Client: The target is an archaeal polymerase nucleotidyl transferase domain-containing protein: MDRKKALIKDLSIFKNKINKKYSVDKMIFFGSRAKGKPKKDSDIDMVIVSKYFQGKKFRYRPLGMYTYWNLDYPVDFLCYTPEEFDKLKNQVTIVKEAVKEGIEI

The starting minibinder is: SEIIRRALALFEQLVREAREVGDMEFVRELQEFFADYQRKSRALAPRGAAAGARLARIVYKTLQRQLGVFRRDEREERARQ

In silico complex, binder last:
Amino acid sequence: MDRKKALIKDLSIFKNKINKKYSVDKMIFFGSRAKGKPKKDSDIDMVIVSKYFQGKKFRYRPLGMYTYWNLDYPVDFLCYTPEEFDKLKNQVTIVKEAVKEGIEI
Amino acid sequence: SEIIRRALALFEQLVREAREVGDMEFVRELQEFFADYQRKSRALAPRGAAAGARLARIVYKTLQRQLGVFRRDEREERARQ
């Protein structure tokens, strides 16, 4: 199985695990691993969109999700509300990069 | 090992900084995160040092990112005051 295809399958399983708590509206896999150009130690970059993050400072948003993470990759969770996501995807931001070049899980 | 010591030091630094600003909810969440790491690390012990080192590296990178996010939050809060 293609390493990228196997990774996308694992990310779908992860999304299903967290969805019960976080009600994930959208999850986008992006960055060097999604483009097929990873360095050995490259993170998995993910945008997570959920209204669960409403009213939460950024420091609180990703930390609980790491307890569900069992893959042998470092991961960077970029967590936004739907309103924040809609705004940022239309600006020159990392979110616009993720929408343009990423893979929705 | 070295990566395990670095992860612990970074955890302690982040807890210390969170306490200094009085964010005891974030302290509690950090402690729960690190306790989960310790449970996973103990479960990996039978599989040898390499598996534990890989987990420690992941945790270290996570804590680095959390420290950066925490400090950014604090700068933004001061700017609003």
């Amino acid at each position: 199985m293609d390493r990228k295809k196997a990774l996308i399958k694992d990310l779908s399983i992860f999304k299903n695990k967290i969805n019960k708590k976080y009600s994930v509206d959208k999850m986008i896999f992006f960055g060097s691993r999604a483009k097929g150009k990873p360095k050995k130690d490259s993170d998995i970059d993910m945008v997570i969109v959920s209204k669960y993050f409403q009213g939460k400072k950024f420091r609180y948003r990703p930390l609980g999700m790491y307890t569900y993470w069992n893959l042998d990759y470092p991961v960077d969770f970029l967590c936004y509300t739907p309103e924040e996501f809609d705004k940022l995807k239309n600006q020159v931001t990392i979110v616009k990069e993720a929408v343009k070049e990423g893979i929705e899980i | 090992s070295e990566i395990i010591r670095r992860a612990l030091a970074l955890f302690e630094q982040l807890v210390r900084e969170a306490r200094e600003v009085g964010d005891m909810e974030f302290v509690r969440e950090l402690q729960e995160f690190f306790a989960d790491y310790q449970r996973k690390s103990r479960a990996l012990a039978p599989r040898g040092a390499a598996a534990g080192a890989r987990l420690a590296r992941i945790v270290y990178k996570t804590l680095q990112r959390q420290l950066g996010v925490f400090r950014r939050d604090e700068r933004e809060e001061r700017a609003r005051q």

Where do they meet?

Consultant: Binder helices 2 and 3 cover target Tyr60, Leu63, Tyr66 and Pro74. On one side lie the target's basic Lys57 and Arg59, on the other its acidic Asp41, Asp43, Asp72 and Asp76. All structures and outcomes here are computed, not measured.

Client: The first step is R65H+F70D, in helix 3. What happens when Arg65, salt-bridged to target Asp43 and Asp76, and Phe70, resting on target Arg59, are replaced?

Consultant: The pair is predicted to impair binding severely, leaving no reliable bound arrangement. Histidine probably lacks the reach and charge for those aspartates, though either substitution could be responsible.

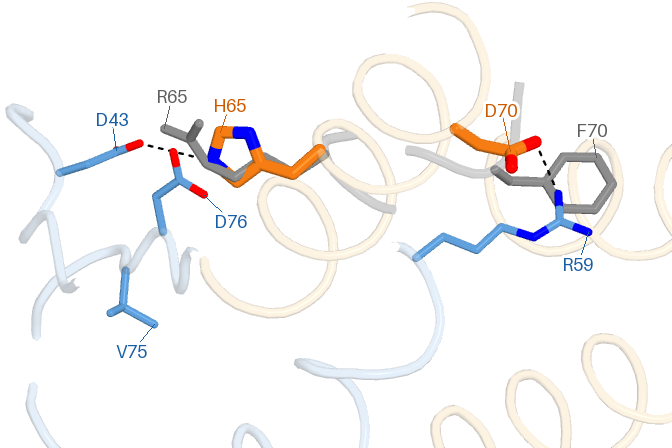
R65H+F70D near target Asp43, Arg59 and Asp76, with old side chains gray, new ones orange and target residues blue. Only one of the repeated predictions is pictured each time, with dashes for its possible hydrogen bonds; the text counts only contacts that most of the models share.

Client: And K61S+E77A? Lys61 touches target Asp41, Asp43 and Pro74, while Glu77 pairs with target Lys57.

Consultant: A much weaker binder is expected. Ser61 only grazes target Pro74, and Ala77 has no lasting contact. Losing salt bridges on both flanks is the likely cost.

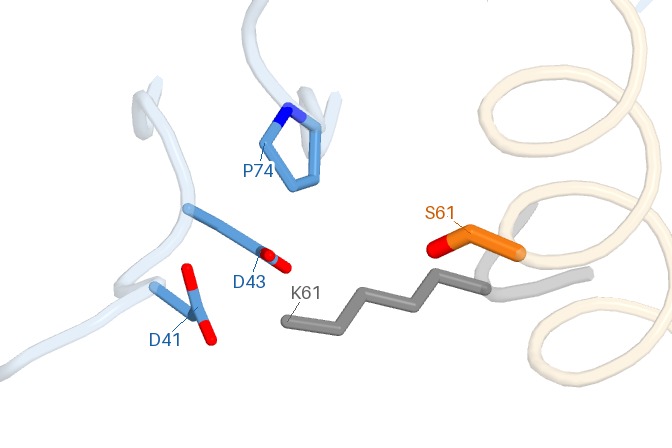
K61S beside target Asp41, Asp43 and Pro74.

Client: What about V69D, where valine lies against target Phe58 and Arg59?

Consultant: Predicted binding is about the same. Asp69 touches both residues too, and the nearby positive charge may make an acid tolerable. The start remains the running best.

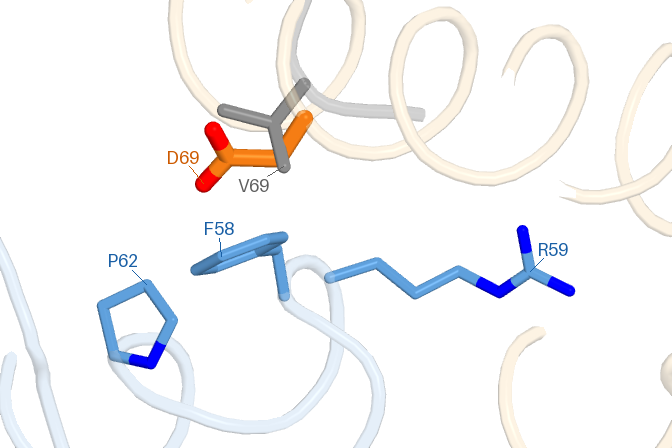
V69D with target Phe58, Arg59 and Pro62.

Client: E29L+D36F alters helix 2, where Glu29 skims target Tyr60 and Leu63 and Asp36 meets target Thr67.

Consultant: The modelled interface holds level. Leu29 rests on target Tyr60 and Phe36 on Thr67, but binder Lys40 loses a hydrogen bond, perhaps offsetting any hydrophobic gain.

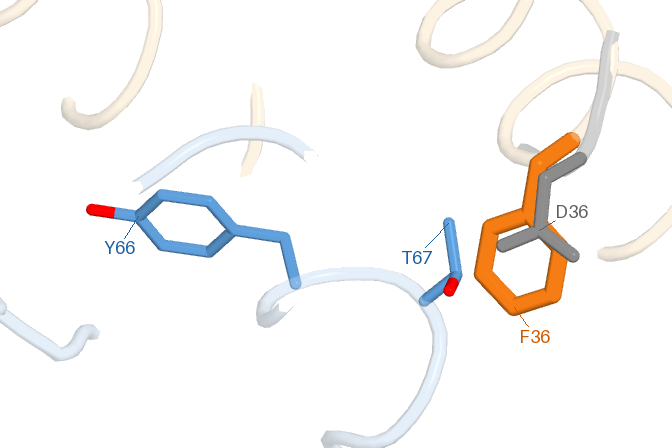
D36F beside target Tyr66 and Thr67.

Client: How does D73E fare? Asp73, in helix 3, engages both the charge and the backbone of target Arg59.

Consultant: It is predicted to improve binding and joins the running best. Glu73 keeps those interactions, hydrogen-bonds to the target's Phe58 backbone as well, and lies against Lys57 and Phe58. The extra methylene seems to supply the reach.

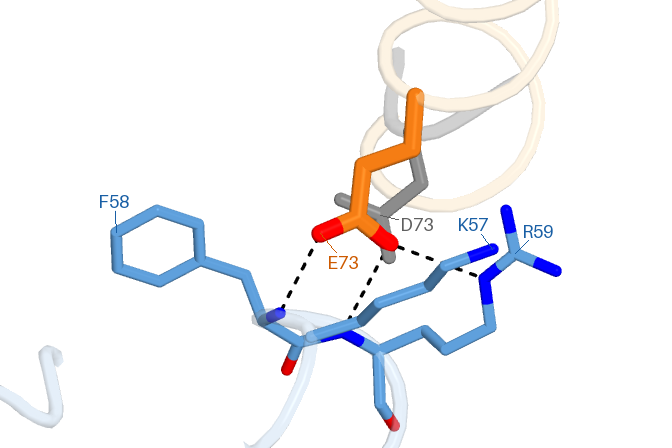
D73E with target Lys57, Phe58 and Arg59.

Client: Then E25L, where helix 2's Glu25 leans on target Tyr60?

Consultant: It is expected neither to help nor to hurt, and is not kept. Leucine touches the same ring, suggesting that charge matters little here.

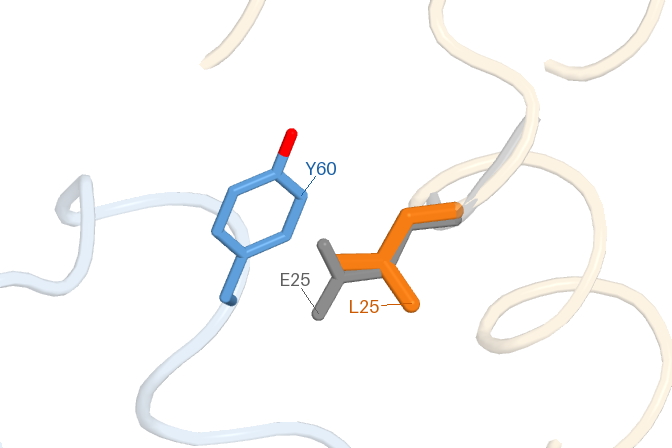
E25L next to target Tyr60.

Client: In E29W+L30I+Q66D, all three original residues border target Leu63, and Gln66 also hydrogen-bonds to the target's Arg59 backbone.

Consultant: The modelled interface deteriorates. Trp29 reaches target Leu63 and Gly64, but Ile30 disengages and Asp66 only brushes target Leu63 and Tyr66. Looser central packing may be the cause.

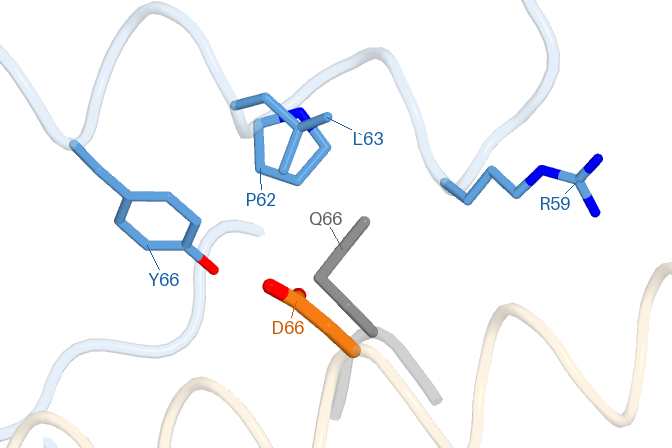
Q66D among target Arg59, Pro62, Leu63 and Tyr66.

Client: What of F26Y+F70V+E74Y? Phe26 sits against target Arg59, Tyr60 and Leu63; Phe70 touches that arginine, and Glu74 salt-bridges it.

Consultant: By the model, binding is about as likely as before, so none is kept. Tyr26 preserves its contacts, and Val70 and Tyr74 both touch target Arg59. Binder Glu77 now pairs with that arginine, possibly compensating for the lost acid.

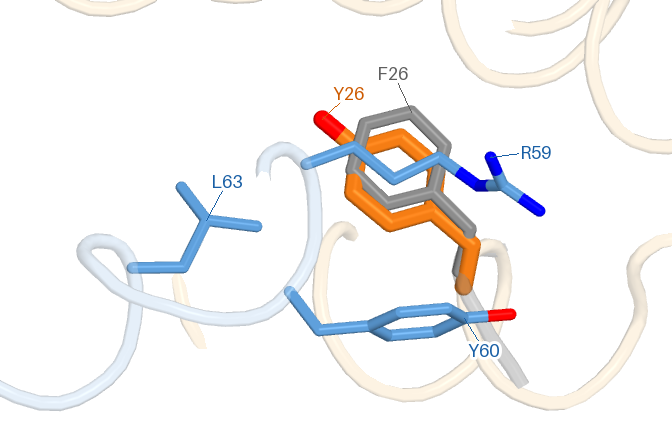
F26Y against target Arg59, Tyr60 and Leu63.

Client: And F26R alone, replacing that same ring in helix 2?

Consultant: This is expected to hurt badly, and the binder can no longer be placed with confidence. Arginine presumably sacrifices aromatic packing while bringing like charge toward target Arg59.

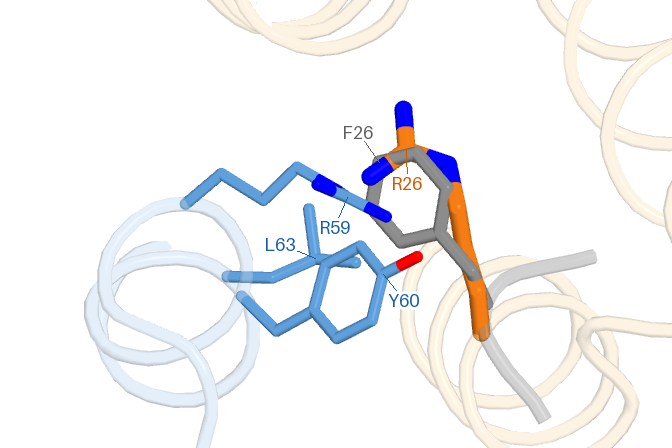
F26R with target Arg59, Tyr60 and Leu63.

Client: Take L30Y+K40N+Q66K. Leu30 and Gln66 contact target Leu63, while Lys40 hydrogen-bonds to the target backbone at Tyr66 and Trp69.

Consultant: The model makes binding far less likely and offers no dependable placement. Tyrosine may crowd the centre, asparagine may fall short, or lysine may repel target Arg59; these effects cannot be separated.

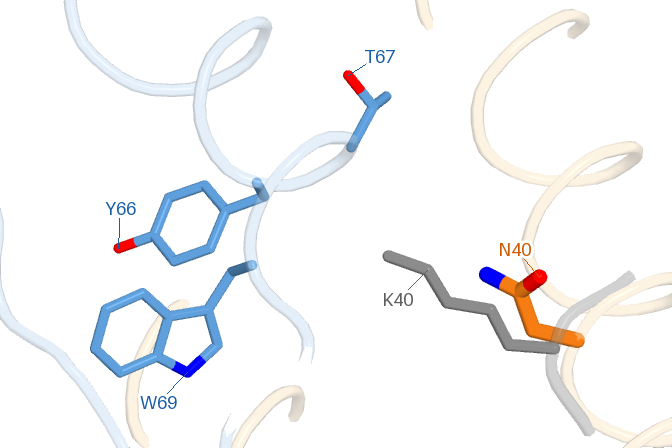
K40N, overlaid on the earlier design's pose, near target Tyr66, Thr67 and Trp69.

Client: What does D23W+E25Y+T62V do? Loop residue Asp23 bonds to target Arg59 and Tyr60, Glu25 touches that tyrosine, and Thr62 meets target Tyr66.

Consultant: It is predicted to impair binding greatly, with no convincing complex. Trading Asp23's salt bridge and hydrogen bond for bulk is one plausible cause.

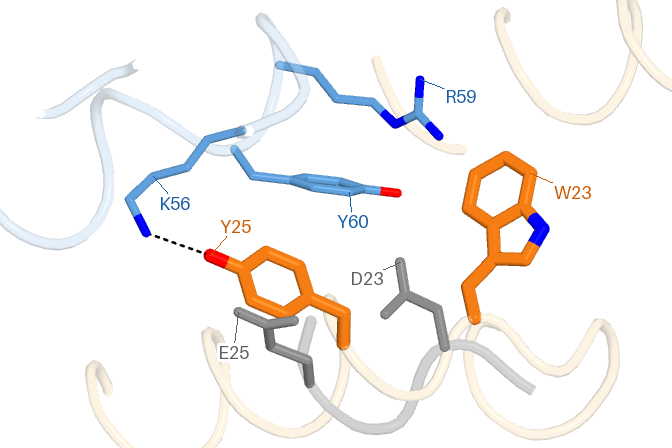
D23W+E25Y near target Lys56, Arg59 and Tyr60.

Client: R65M+E73M replaces the partners of target Asp43 and Asp76 on one flank and target Arg59 on the other.

Consultant: Expect a far weaker binder, whose position on the target is uncertain. Methionine offers length without charge, so both flanks probably lose salt bridges.

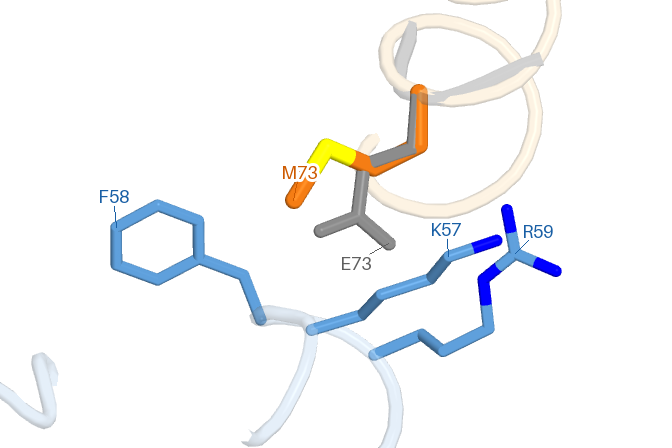
E73M, overlaid on the earlier design's pose, with target Lys57, Phe58 and Arg59.

Client: How about E29V+E73Q? Glu29 hardly reaches the target, whereas Glu73 engages its stretch from Lys57 to Arg59.

Consultant: The modelled interface deteriorates sharply. Val29 touches target Leu63, while Gln73 makes just a hydrogen bond to target Arg59. Glutamine is about glutamate's size, which points to lost charge, although Val29 may contribute.

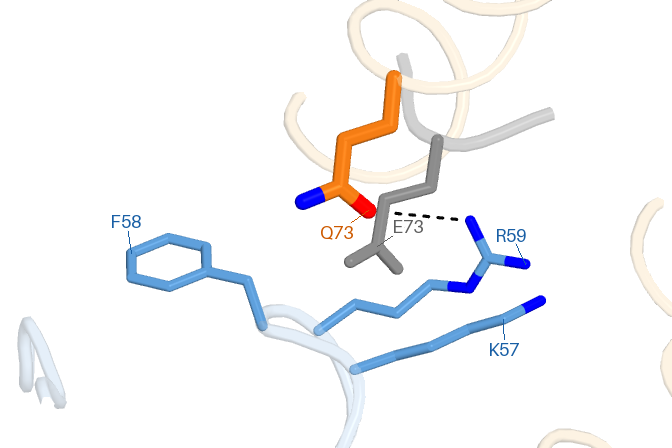
E73Q beside target Lys57, Phe58 and Arg59.

Client: F26Y+R57F+T62A revisits the ring on target Arg59, Tyr60 and Leu63. In helix 3, Arg57 has no stable partner and Thr62 touches target Tyr66.

Consultant: Together they are expected to help, and all three enter the running best. Phe57 gains packing against target Asp41 and Pro74, Tyr26 and Ala62 retain the old contacts, and binder Arg54 shifts its salt bridge from target Asp72 to Asp41. The added ring at 57 could explain the gain, but no variant isolates it.

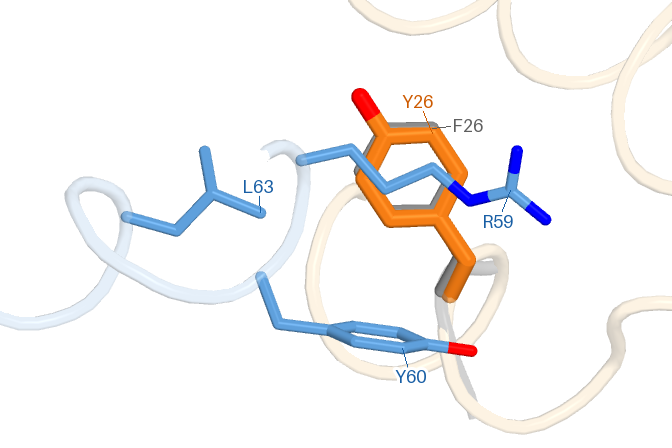
F26Y alongside target Arg59, Tyr60 and Leu63.

Client: And E29W+V69Y+E74Y? Glu29 still skims the surface, Val69 touches target Phe58 and Arg59, and Glu74 pairs with that arginine.

Consultant: This variant is less likely to bind, by the model. Trp29 covers target Tyr60 and Leu63, and Tyr69 hydrogen-bonds to target Asp76, but Tyr74 finds no steady partner. The added rings apparently fail to repay the contacts surrendered at target Arg59.

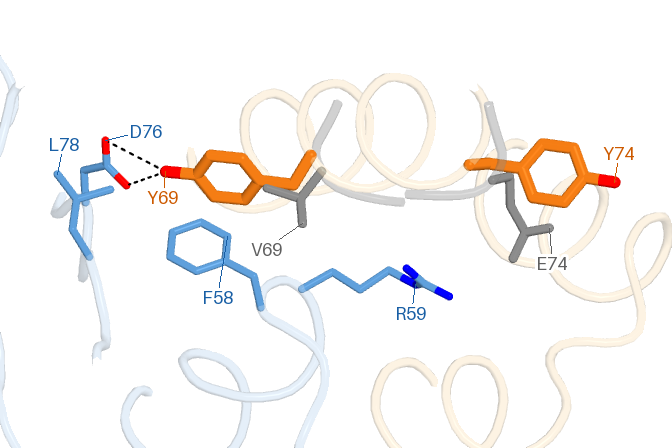
V69Y+E74Y with target Phe58, Arg59, Asp76 and Leu78.

Client: E29L+K61R changes that lightly engaged Glu29 along with Lys61, which pairs with target Asp43 and touches Pro74.

Consultant: The modelled interface improves, and both carry forward. Leu29 lies on target Tyr60, while Arg61 keeps lysine's contacts and adds a hydrogen bond to the target's Asp41 backbone. Arginine's broad charged tip may suit this acidic loop, though the credit belongs to the pair.

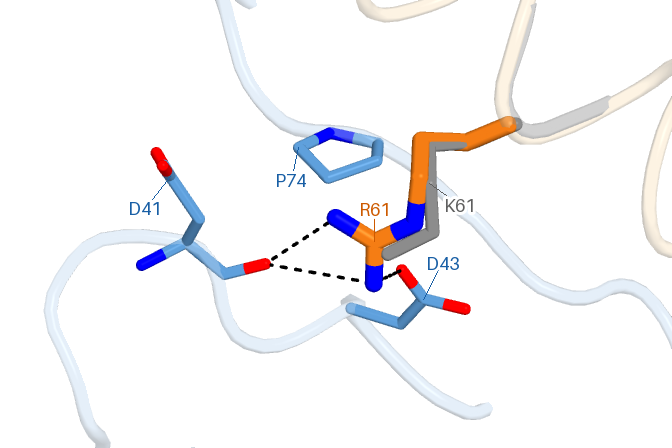
K61R near target Asp41, Asp43 and Pro74.

Client: What follows from R54A+Q66V? Arg54 engages target Asp41 and Asp72, and Gln66 contacts target Leu63 and the Arg59 backbone.

Consultant: A weaker binder is predicted. Ala54 loses touch with the target, and Val66 retains only target Leu63. Neither side chain can make the former polar bonds, which probably explains the decline.

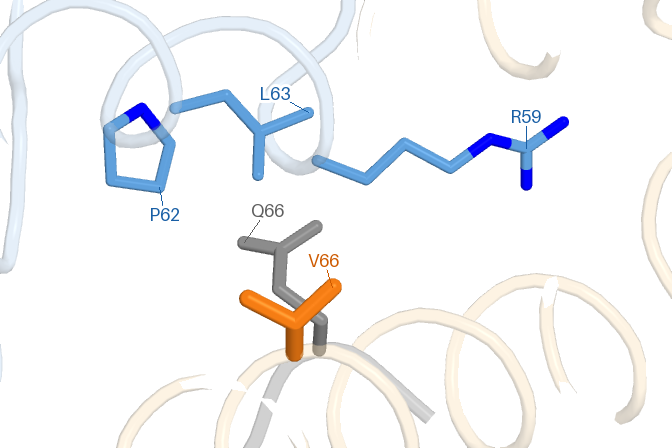
Q66V beside target Arg59, Pro62 and Leu63.

Client: And I58R, where helix 3's isoleucine rests on target Asp72, Tyr73 and Pro74?

Consultant: Expected binding hardly moves, so Ile58 stays. Arg58 salt-bridges target Asp72 and bonds to the Leu71 backbone, but binder Arg54 and Gln66 lose hydrogen bonds. Gains and losses may cancel.

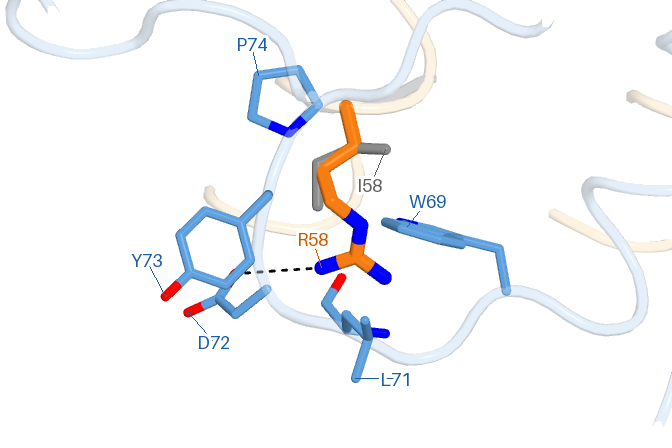
I58R with target Leu71, Asp72, Tyr73 and Pro74.

Client: Which design is best overall?

Consultant: The one carrying F26Y+E29L+R57F+K61R+T62A+D73E, which has a confidently modelled interface and is predicted to bind far better than the start: SEIIRRALALFEQLVREAREVGDMEYVRLLQEFFADYQRKSRALAPRGAAAGARLAFIVYRALQRQLGVFRREEREERARQ

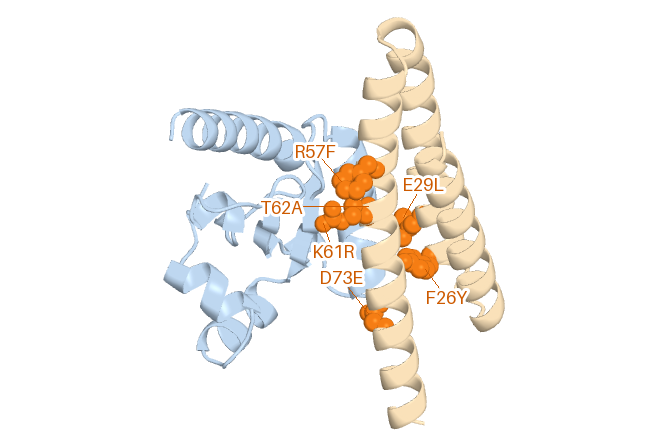
The final complex, with the target pale blue, the binder pale orange and side chains that differ from the start as orange spheres.

Client: So what does this target want from a binder?

Consultant: The predictions favor a hydrophobic centre between complementary charges. The clearest preferences are glutamate at binder position 73, reaching target Arg59 and the adjoining backbone, and an aromatic ring at 26. Combined substitutions suggest arginines at 54, 61 and 65 for the acidic flank, Asp23 for the basic one, and Leu30 and Gln66 over target Leu63. Binder Leu29, Phe57 and Ala62 are favored within their combinations.

Avoid positive charge at 26, and be wary of neutralizing 61, 65 or 73 or shortening 66. Positions 25, 58 and 69 tolerate some change, but extra contacts alone do not ensure better predicted binding.